# A nanobody against a winged helix-turn-helix regulator from Actinomadura

The site on this Actinomadura transcriptional regulator posed a problem of mixed chemistry: aromatic and aliphatic side chains lay among charged and polar ones. A nanobody had to cover the nonpolar surface without stranding the charges around it.

Target sequence: MITTNRFSSSIWDDVEHAILRAAQRPSTCREIATVAGLTPDTVKTQIDVQARGGLIVQSVDGGVRYQLTVAGWKRLFALADTARPGQQAAA

Starting nanobody sequence: EVQLVESGGGLVQTGGSLRLSCTASGSISSETILGWYRQVPGTQYELVAGINYDGIAAYEDSVKGRFTISRDNAKNTLYLQMNSLKPEDTGMYYCAGADLAVRPISWGQGTQVTVSS

Folding the sequences together gives this model.
């Protein structure tokens, strides 16, 4: 039996994951929408949420381009995360 | 799917340098991100740096300018060059990888870095 230790997975996590994955490189909202398979309106709304959470920042070189912060990278790893041998976590 | 083995840790004095290596034995695709985590025992893991297949990297603020993450896709190897080390950099350093299309994270067993005063 394959056991996943991922908790609280939701459709919102799937949308978040797709946008974060698309924003690894500096990207416009339209480019993110195309890569993520989402509507531009959904991406625009979610980019605002993720920017308020510190996961995405507007790229200074692109003006209207978005890219991940290190917190966004941590979230990408966490969304893929499962229980793993050898990991030690503080309570 | 990805198996990761770290090396390069050790004891070093403040201001010194270390280079960590992580070799992946298994399939790595263009969707794989790699990163270095660190942990002081009994605390939570902290992502120090991450890098994607194209070499786009991100760093935690406390290491920016001192640490450099890189990857050699031909050798399936991830590196962390750690310069200007401080005692607060002491910890167990883990290589981590995730295939963003599907996968759980793979982790190495860790390599100890100890920075003395």
């Amino acid at each position: 039996m394959i056991t996943t230790n991922r908790f609280s997975s939701s459709i919102w996590d799937d949308v978040e994951h797709a946008i974060l994955r698309a924003a690894q490189r500096p990207s416009t909202c339209r480019e993110i929408a195309t890569v993520a398979g989402l509507t531009p309106d959904t991406v625009k709304t979610q980019i605002d949420v993720q920017a308020r959470g510190g996961l995405i920042v507007q790229s200074v070189d692109g003006g209207v381009r978005y890219q991940l912060t290190v917190a966004g990278w941590k979230r990408l790893f966490a969304l893929a995360d499962t229980a793993r041998p050898g990991q030690q976590a503080a309570a | 799917e990805v198996q990761l083995v770290e090396s390069g840790g050790g004891l070093v004095q403040t201001g010194g340098s270390l280079r960590l290596s992580c070799t992946a034995s298994g399939s790595i695709s263009s969707e794989t991100i790699l990163g270095w985590y660190r942990q002081v025992p009994g605390t939570q893991y902290e992502l120090v740096a991450g890098i994607n297949y194209d070499g786009i990297a991100a760093y935690e603020d406390s290491v920016k300018g001192r640490f450099t993450i890189s990857r050699d896709n031909a050798k399936n190897t991830l590196y962390l060059q750690m310069n200007s080390l401080k005692p607060e950099d002491t910890g167990m350093y883990y290589c981590a990888g995730a295939d963003l299309a599907v996968r759980p994270i793979s982790w190495g067993q860790g390599t100890q870095v100890t920075v003395s005063s």

Residues were numbered sequentially along each chain, not by an antibody scheme. All structures and binding verdicts came from computed models of the interface, not from experiment.

In the starting model, binder residues I33, Y37, L47, A58, A98, L100 and I105 covered the target's helical patch of V70, W73, L76 and F77. Nearby, binder E31 formed a salt bridge with target R21, and binder N52 hydrogen-bonded to target Q24. Each candidate was built from the best design so far, called the parent sequence, and compared with it.

## The hydrophobic patch and the neighbouring loop

The first candidate changed I to L at position 28, S to R at position 30 and I to L at position 105. Its predicted binding outperformed that of the starting sequence, and it became the parent. Positions 28 and 30 in CDR1 made no steady target contact before or after, while the CDR3 leucine lay against target F77 and D81, as the isoleucine had. Leucine's branching may have fitted better, but the unchanged contacts did not explain the gain.

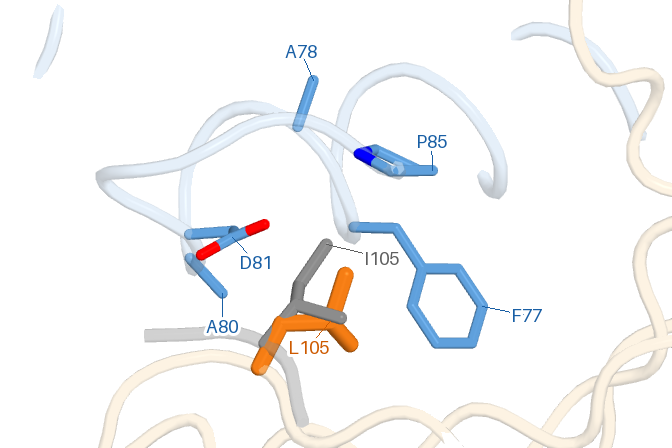
The change I to L at position 105 near target F77 and D81, with the old side chain gray, the new one orange and target residues blue. These views use one predicted model apiece and draw its polar contacts as dashes; the description keeps to bonds found in a majority of the models.

With N to D at position 52, D to A at position 54 and V to I at position 102, the binder was predicted to engage the target far less strongly than the parent sequence did. No reliable pose emerged. In CDR2, N52 had bonded to target Q24 and rested on W73, and D54 had paired with target R25; V102 had no steady partner. Aspartate lacks asparagine's side-chain hydrogen-bond donor and would put charge beside an aromatic ring, one possible cause.

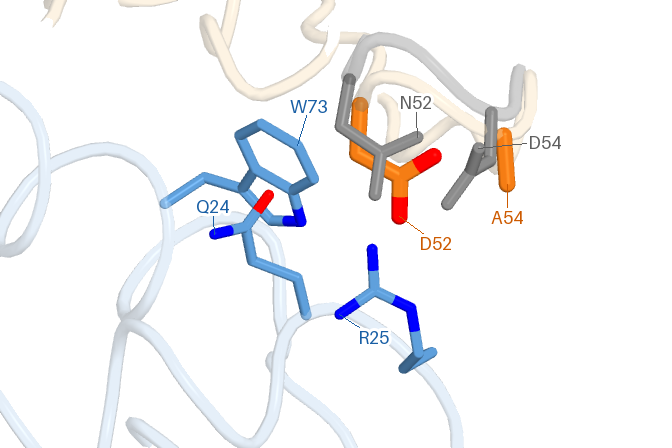
N to D at position 52 and D to A at position 54, overlaid on the parent pose near target Q24, R25 and W73.

After I to Q at position 56, A to S at position 96 and L to A at position 105, modelled binding deteriorated. Glutamine kept the CDR2 contact with target R25, but S96 only grazed F77, A105 lost its hold on F77 and D81, and framework Y45 left target P85. Thinner nonpolar cover over F77 was a plausible cause.

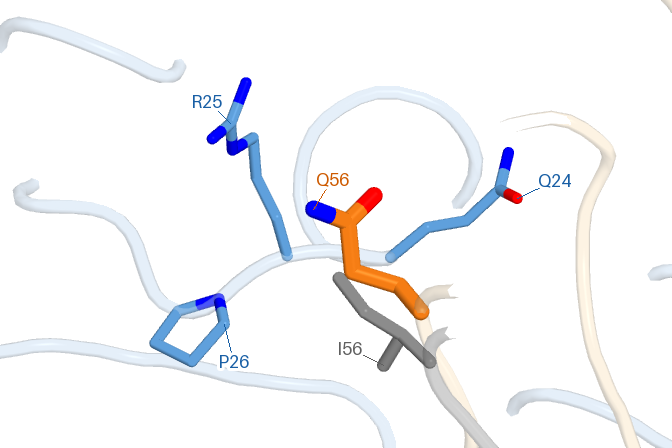
I to Q at position 56, near target Q24, R25 and P26.

The candidate with G to S at position 50, D to S at position 54 and A to I at position 101 behaved in the model as a severely compromised binder, with no dependable placement. G50 had sat just within reach of target W73, and A101 of R21, so larger side chains may have crowded them. Serine also removed the charge that had paired with target R25.

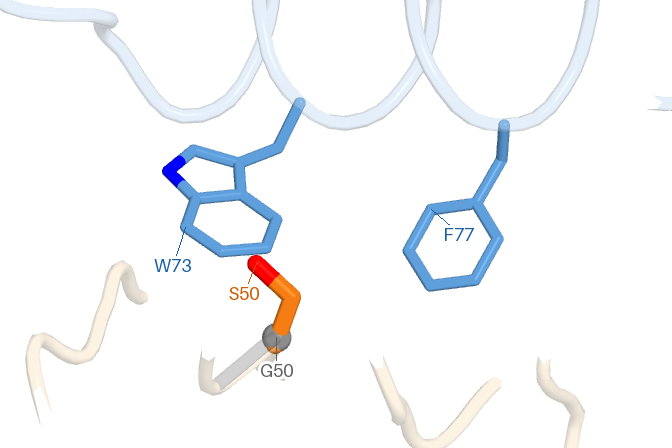
G to S at position 50, overlaid on the parent pose near target W73 and F77.

E to Y at position 31, with I to V at position 51, seemed to diminish predicted affinity greatly, and the complex could not be modelled with confidence. I51 had only brushed target W73. Replacing the CDR1 glutamate seemed the likelier cause, since neutral tyrosine could not form its salt bridge with target R21.

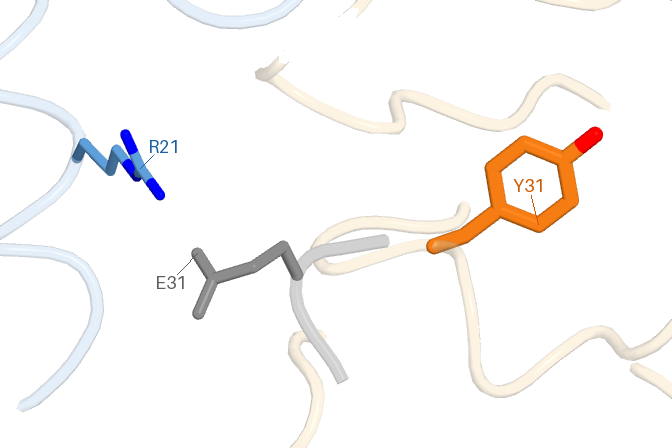
E to Y at position 31, overlaid on the parent pose near target R21.

## The residues facing target W73, L76 and F77

Next came R to S at position 30, I to T at position 33 and L to I at position 105, which sharply weakened computed binding and left the pose uncertain. Two changes merely restored starting residues, directing suspicion to position 33. There the CDR1 isoleucine had spanned target W73, L76 and F77, whereas threonine offered less carbon and a hydroxyl costly to bury.

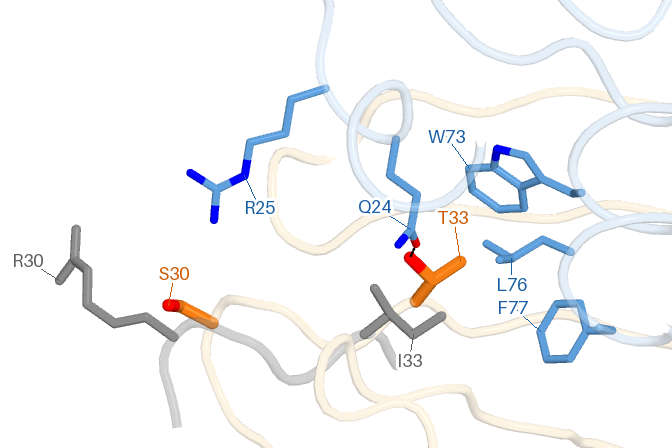
I to T at position 33 and R to S at position 30, with target Q24, W73, L76 and F77.

For G to P at position 35, I to P at position 51 and N to A at position 52, predicted binding fell far short of the parent's, without a trustworthy pose. G35 and I51 had only skimmed target F77 and W73, respectively, but prolines could have distorted their strands. Alanine also could not supply N52's hydrogen bond to target Q24.

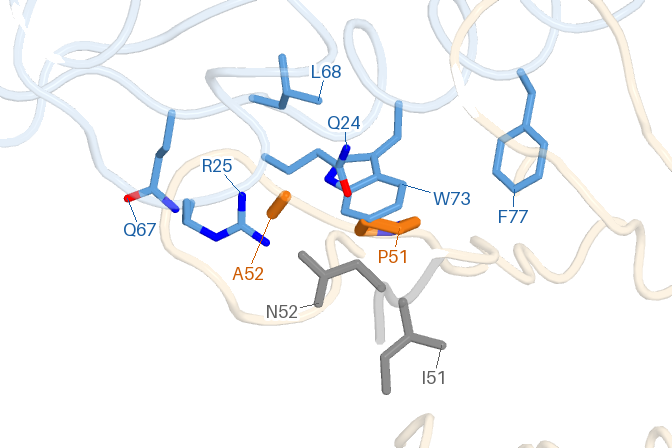
N to A at position 52 and I to P at position 51, overlaid on the parent pose near target Q24, W73 and F77.

Carrying I to L at position 33, G to Y at position 50 and L to I at position 100, the binder was expected to engage the target much more weakly, and no convincing complex formed. The isomer swaps preserved hydrophobicity but altered shape where I33 had met the aromatic patch and L100 had met target R21 and L76. Tyrosine beside target W73 might alone have obstructed the fit.

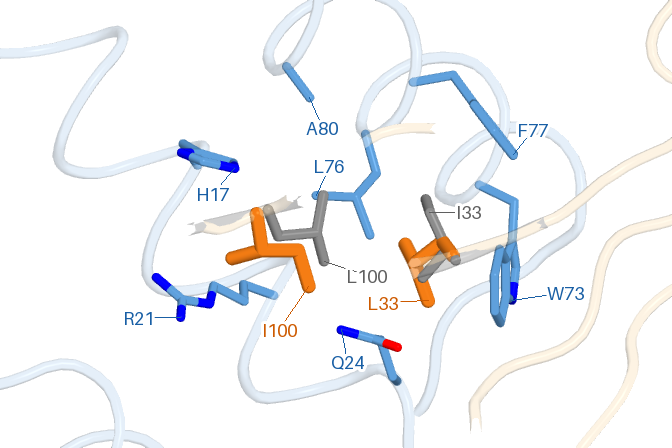
I to L at position 33 and L to I at position 100, overlaid on the parent pose near target R21, W73, L76 and F77.

Following I to T at position 33 and G to P at position 35, computed binding deteriorated severely, with no settled pose. Both CDR1 residues had faced target F77. Weaker nonpolar packing or a strained backbone could each have been responsible.

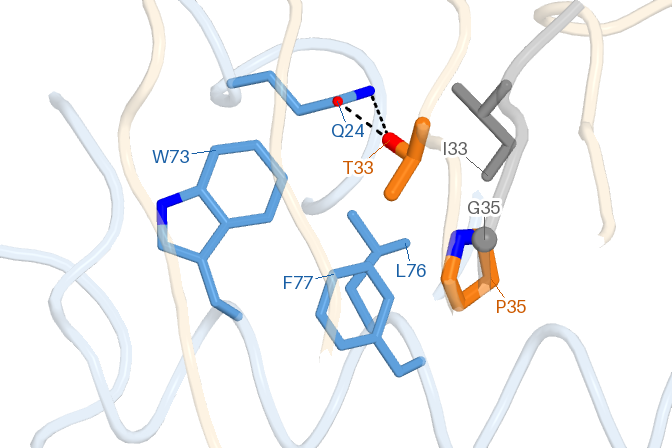
I to T at position 33 and G to P at position 35, near target W73, L76 and F77.

The candidate combining L to F at position 34, Y to H at position 59 and L to A at position 105 behaved as a compromised binder in the prediction. Positions 34 and 59 kept their marginal contacts with target F77 and V70. Alanine traded leucine's packing on F77 and D81 for a faint touch on A80, and framework Y37 also lost F77, again suggesting insufficient cover of that ring.

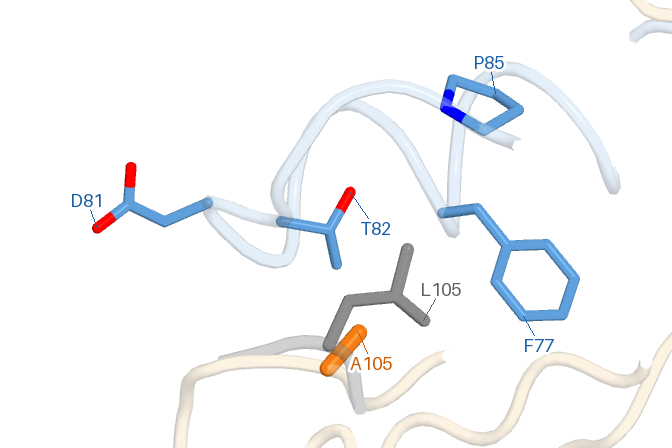
L to A at position 105, near target F77 and D81.

I to V at position 33, D to N at position 54 and R to F at position 103 together appeared to reduce modelled affinity greatly, leaving no credible pose. Valine shortened the side chain over target W73, L76 and F77. The other changes neutralised the partner of target R25 and put a ring where R103 had grazed target A80, so the cause remained ambiguous.

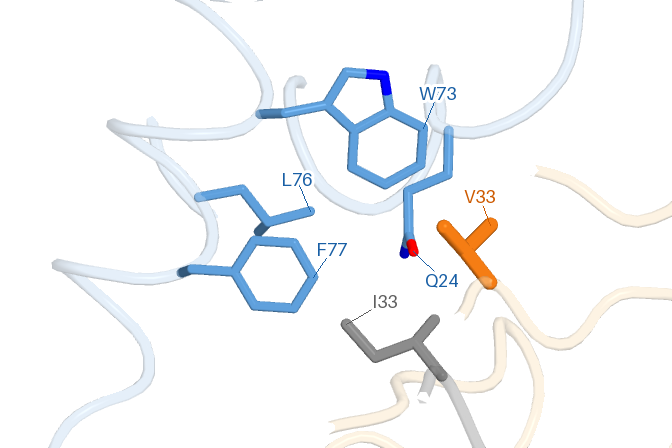
I to V at position 33, near target W73, L76 and F77.

## CDR3 and the polar margins

G to S at position 35 and L to F at position 105 weakened predicted binding and shifted the pose. Serine made fuller contact with target F77 than glycine had, but F105 found no steady partner. Binder L47, I56 and A98 lost target W73, R25 and F77, respectively, suggesting that the added bulk had displaced the nanobody.

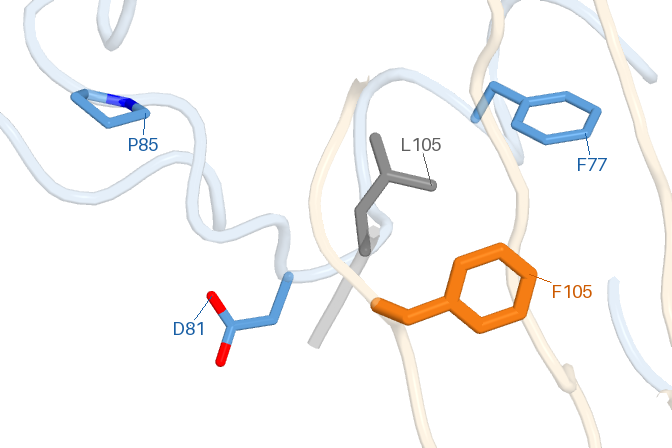
L to F at position 105, near target F77, D81 and P85.

With A to M at position 98 and L to W at position 100, computed binding badly underperformed the parent's, and no reliable arrangement was found. A98 had rested on target F77, and L100 on R21 and L76. Both replacements were larger and may have overfilled this part of the interface.

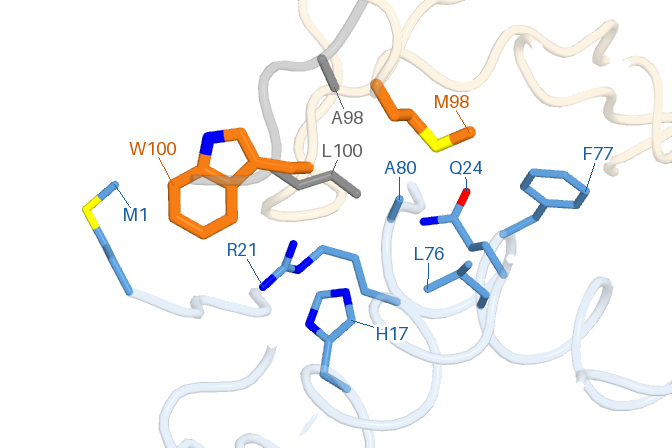
L to W at position 100 and A to M at position 98, near target R21, L76 and F77.

The binder bearing L to M at position 100, R to S at position 103 and L to D at position 105 was predicted to engage the target far less strongly and had no secure pose. Aspartate put negative charge where leucine had met target F77 and the acidic D81, a likely mismatch. Flexible methionine against target L76, or losing the arginine near A80, could also have contributed.

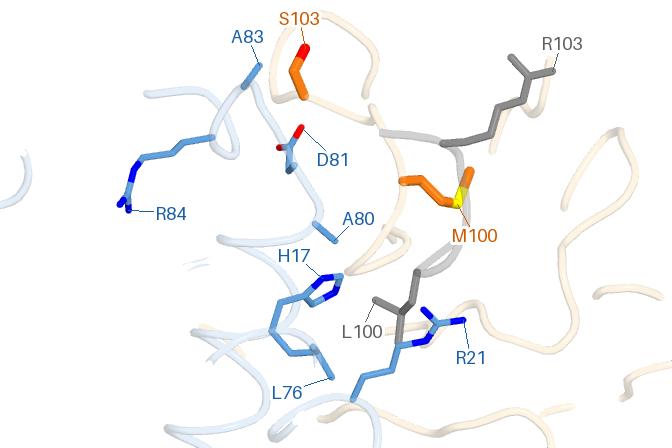
L to M at position 100 and R to S at position 103, overlaid on the parent pose near target R21, L76 and A80.

After N to D at position 52 and I to T at position 56, modelled binding declined steeply and the placement became unreliable. The recurrence of D52 strengthened the suspicion that target Q24 and W73 preferred a neutral amide, although threonine also offered less nonpolar surface to target R25.

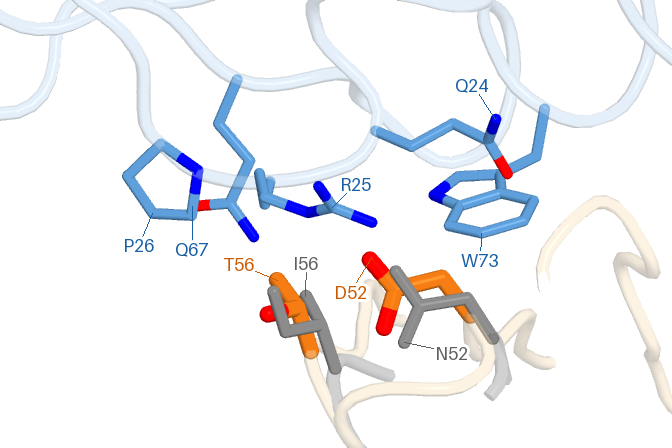
N to D at position 52 and I to T at position 56, near target Q24, R25 and W73.

The candidate with D to G at position 54 and P to R at position 104 behaved as a much improved binder in the model and became the parent. Whereas proline had just brushed target A80 and D81, R104 formed a backbone-to-backbone hydrogen bond with A80. Binder R103 gained a salt bridge with target D14 and contact with H17, and Y45 gained a backbone hydrogen bond to target K74. Removing proline's ring may have freed CDR3 to resettle, although the two changes were not separated. The gain came despite losing position 54's salt bridge with R25, L105's contact with F77, and the packing of Y45 and W107 on target P85.

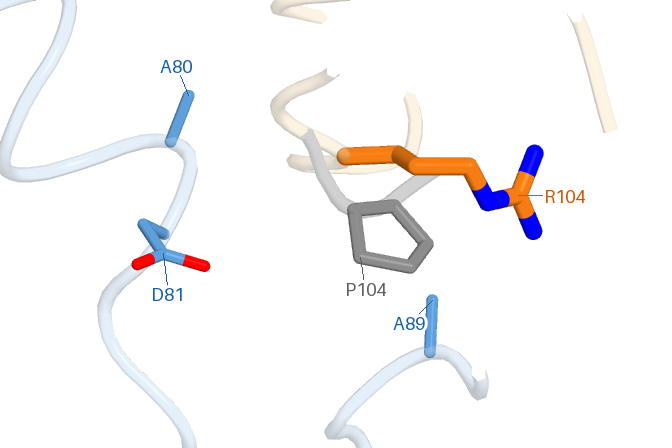
P to R at position 104, near target A80 and D81.

L to F at position 34, with R to G at position 104, seemed to diminish predicted affinity relative to this new parent. Position 34 still only grazed target F77. Glycine lost the backbone bond to A80 and lay loosely near A80 and R84, although binder R103 gained contact with target A83. Glycine's flexibility may have loosened the loop, but F34 could not be excluded as a cause.

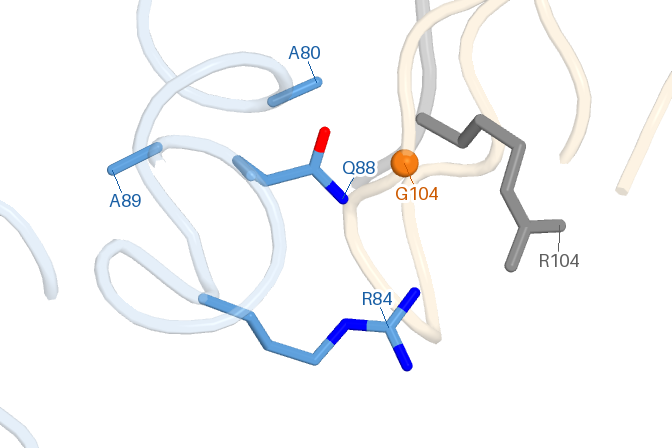
R to G at position 104, near target A80 and R84.

## The assembled interface

The best design carried L28, R30, G54, R104 and L105. It was predicted to bind far better than the starting nanobody, with moderate confidence in the interface.

Final nanobody sequence: EVQLVESGGGLVQTGGSLRLSCTASGSLSRETILGWYRQVPGTQYELVAGINYGGIAAYEDSVKGRFTISRDNAKNTLYLQMNSLKPEDTGMYYCAGADLAVRRLSWGQGTQVTVSS

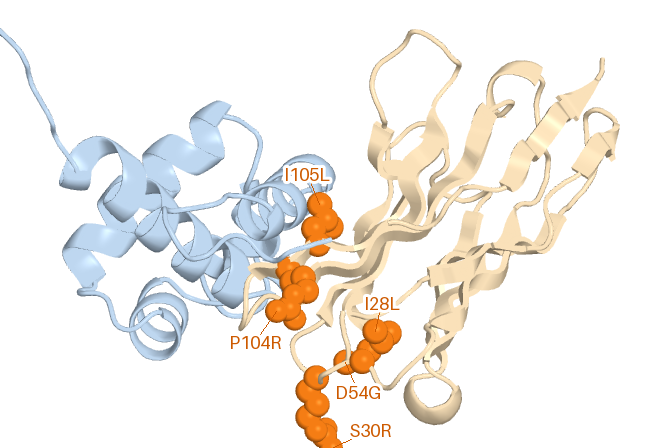
The final complex, with the target pale blue, the binder pale orange and side chains differing from the start shown as orange spheres.

The predictions favoured close nonpolar cover of target W73, L76 and F77, with isoleucine at binder position 33, leucine at 100, small residues at 35, 50, 96 and 98, and support from Y37, L47 and A58. Leucine at 105 was retained, finally contacting target D81. Around this core, they favoured an acid at 31 for target R21, a neutral amide at 52 for Q24, isoleucine at 56 against R25, arginine at 103 for D14 and H17, and a backbone at 104 able to bond to A80. The acid at 54 was dispensable, at least alongside R104.

They disfavoured prolines at 35 and 51, added bulk at 50, 98 and 100, replacements of I33 or N52, and small, aromatic or acidic residues at 105. Because every candidate combined changes, these preferences remained inferences about individual positions.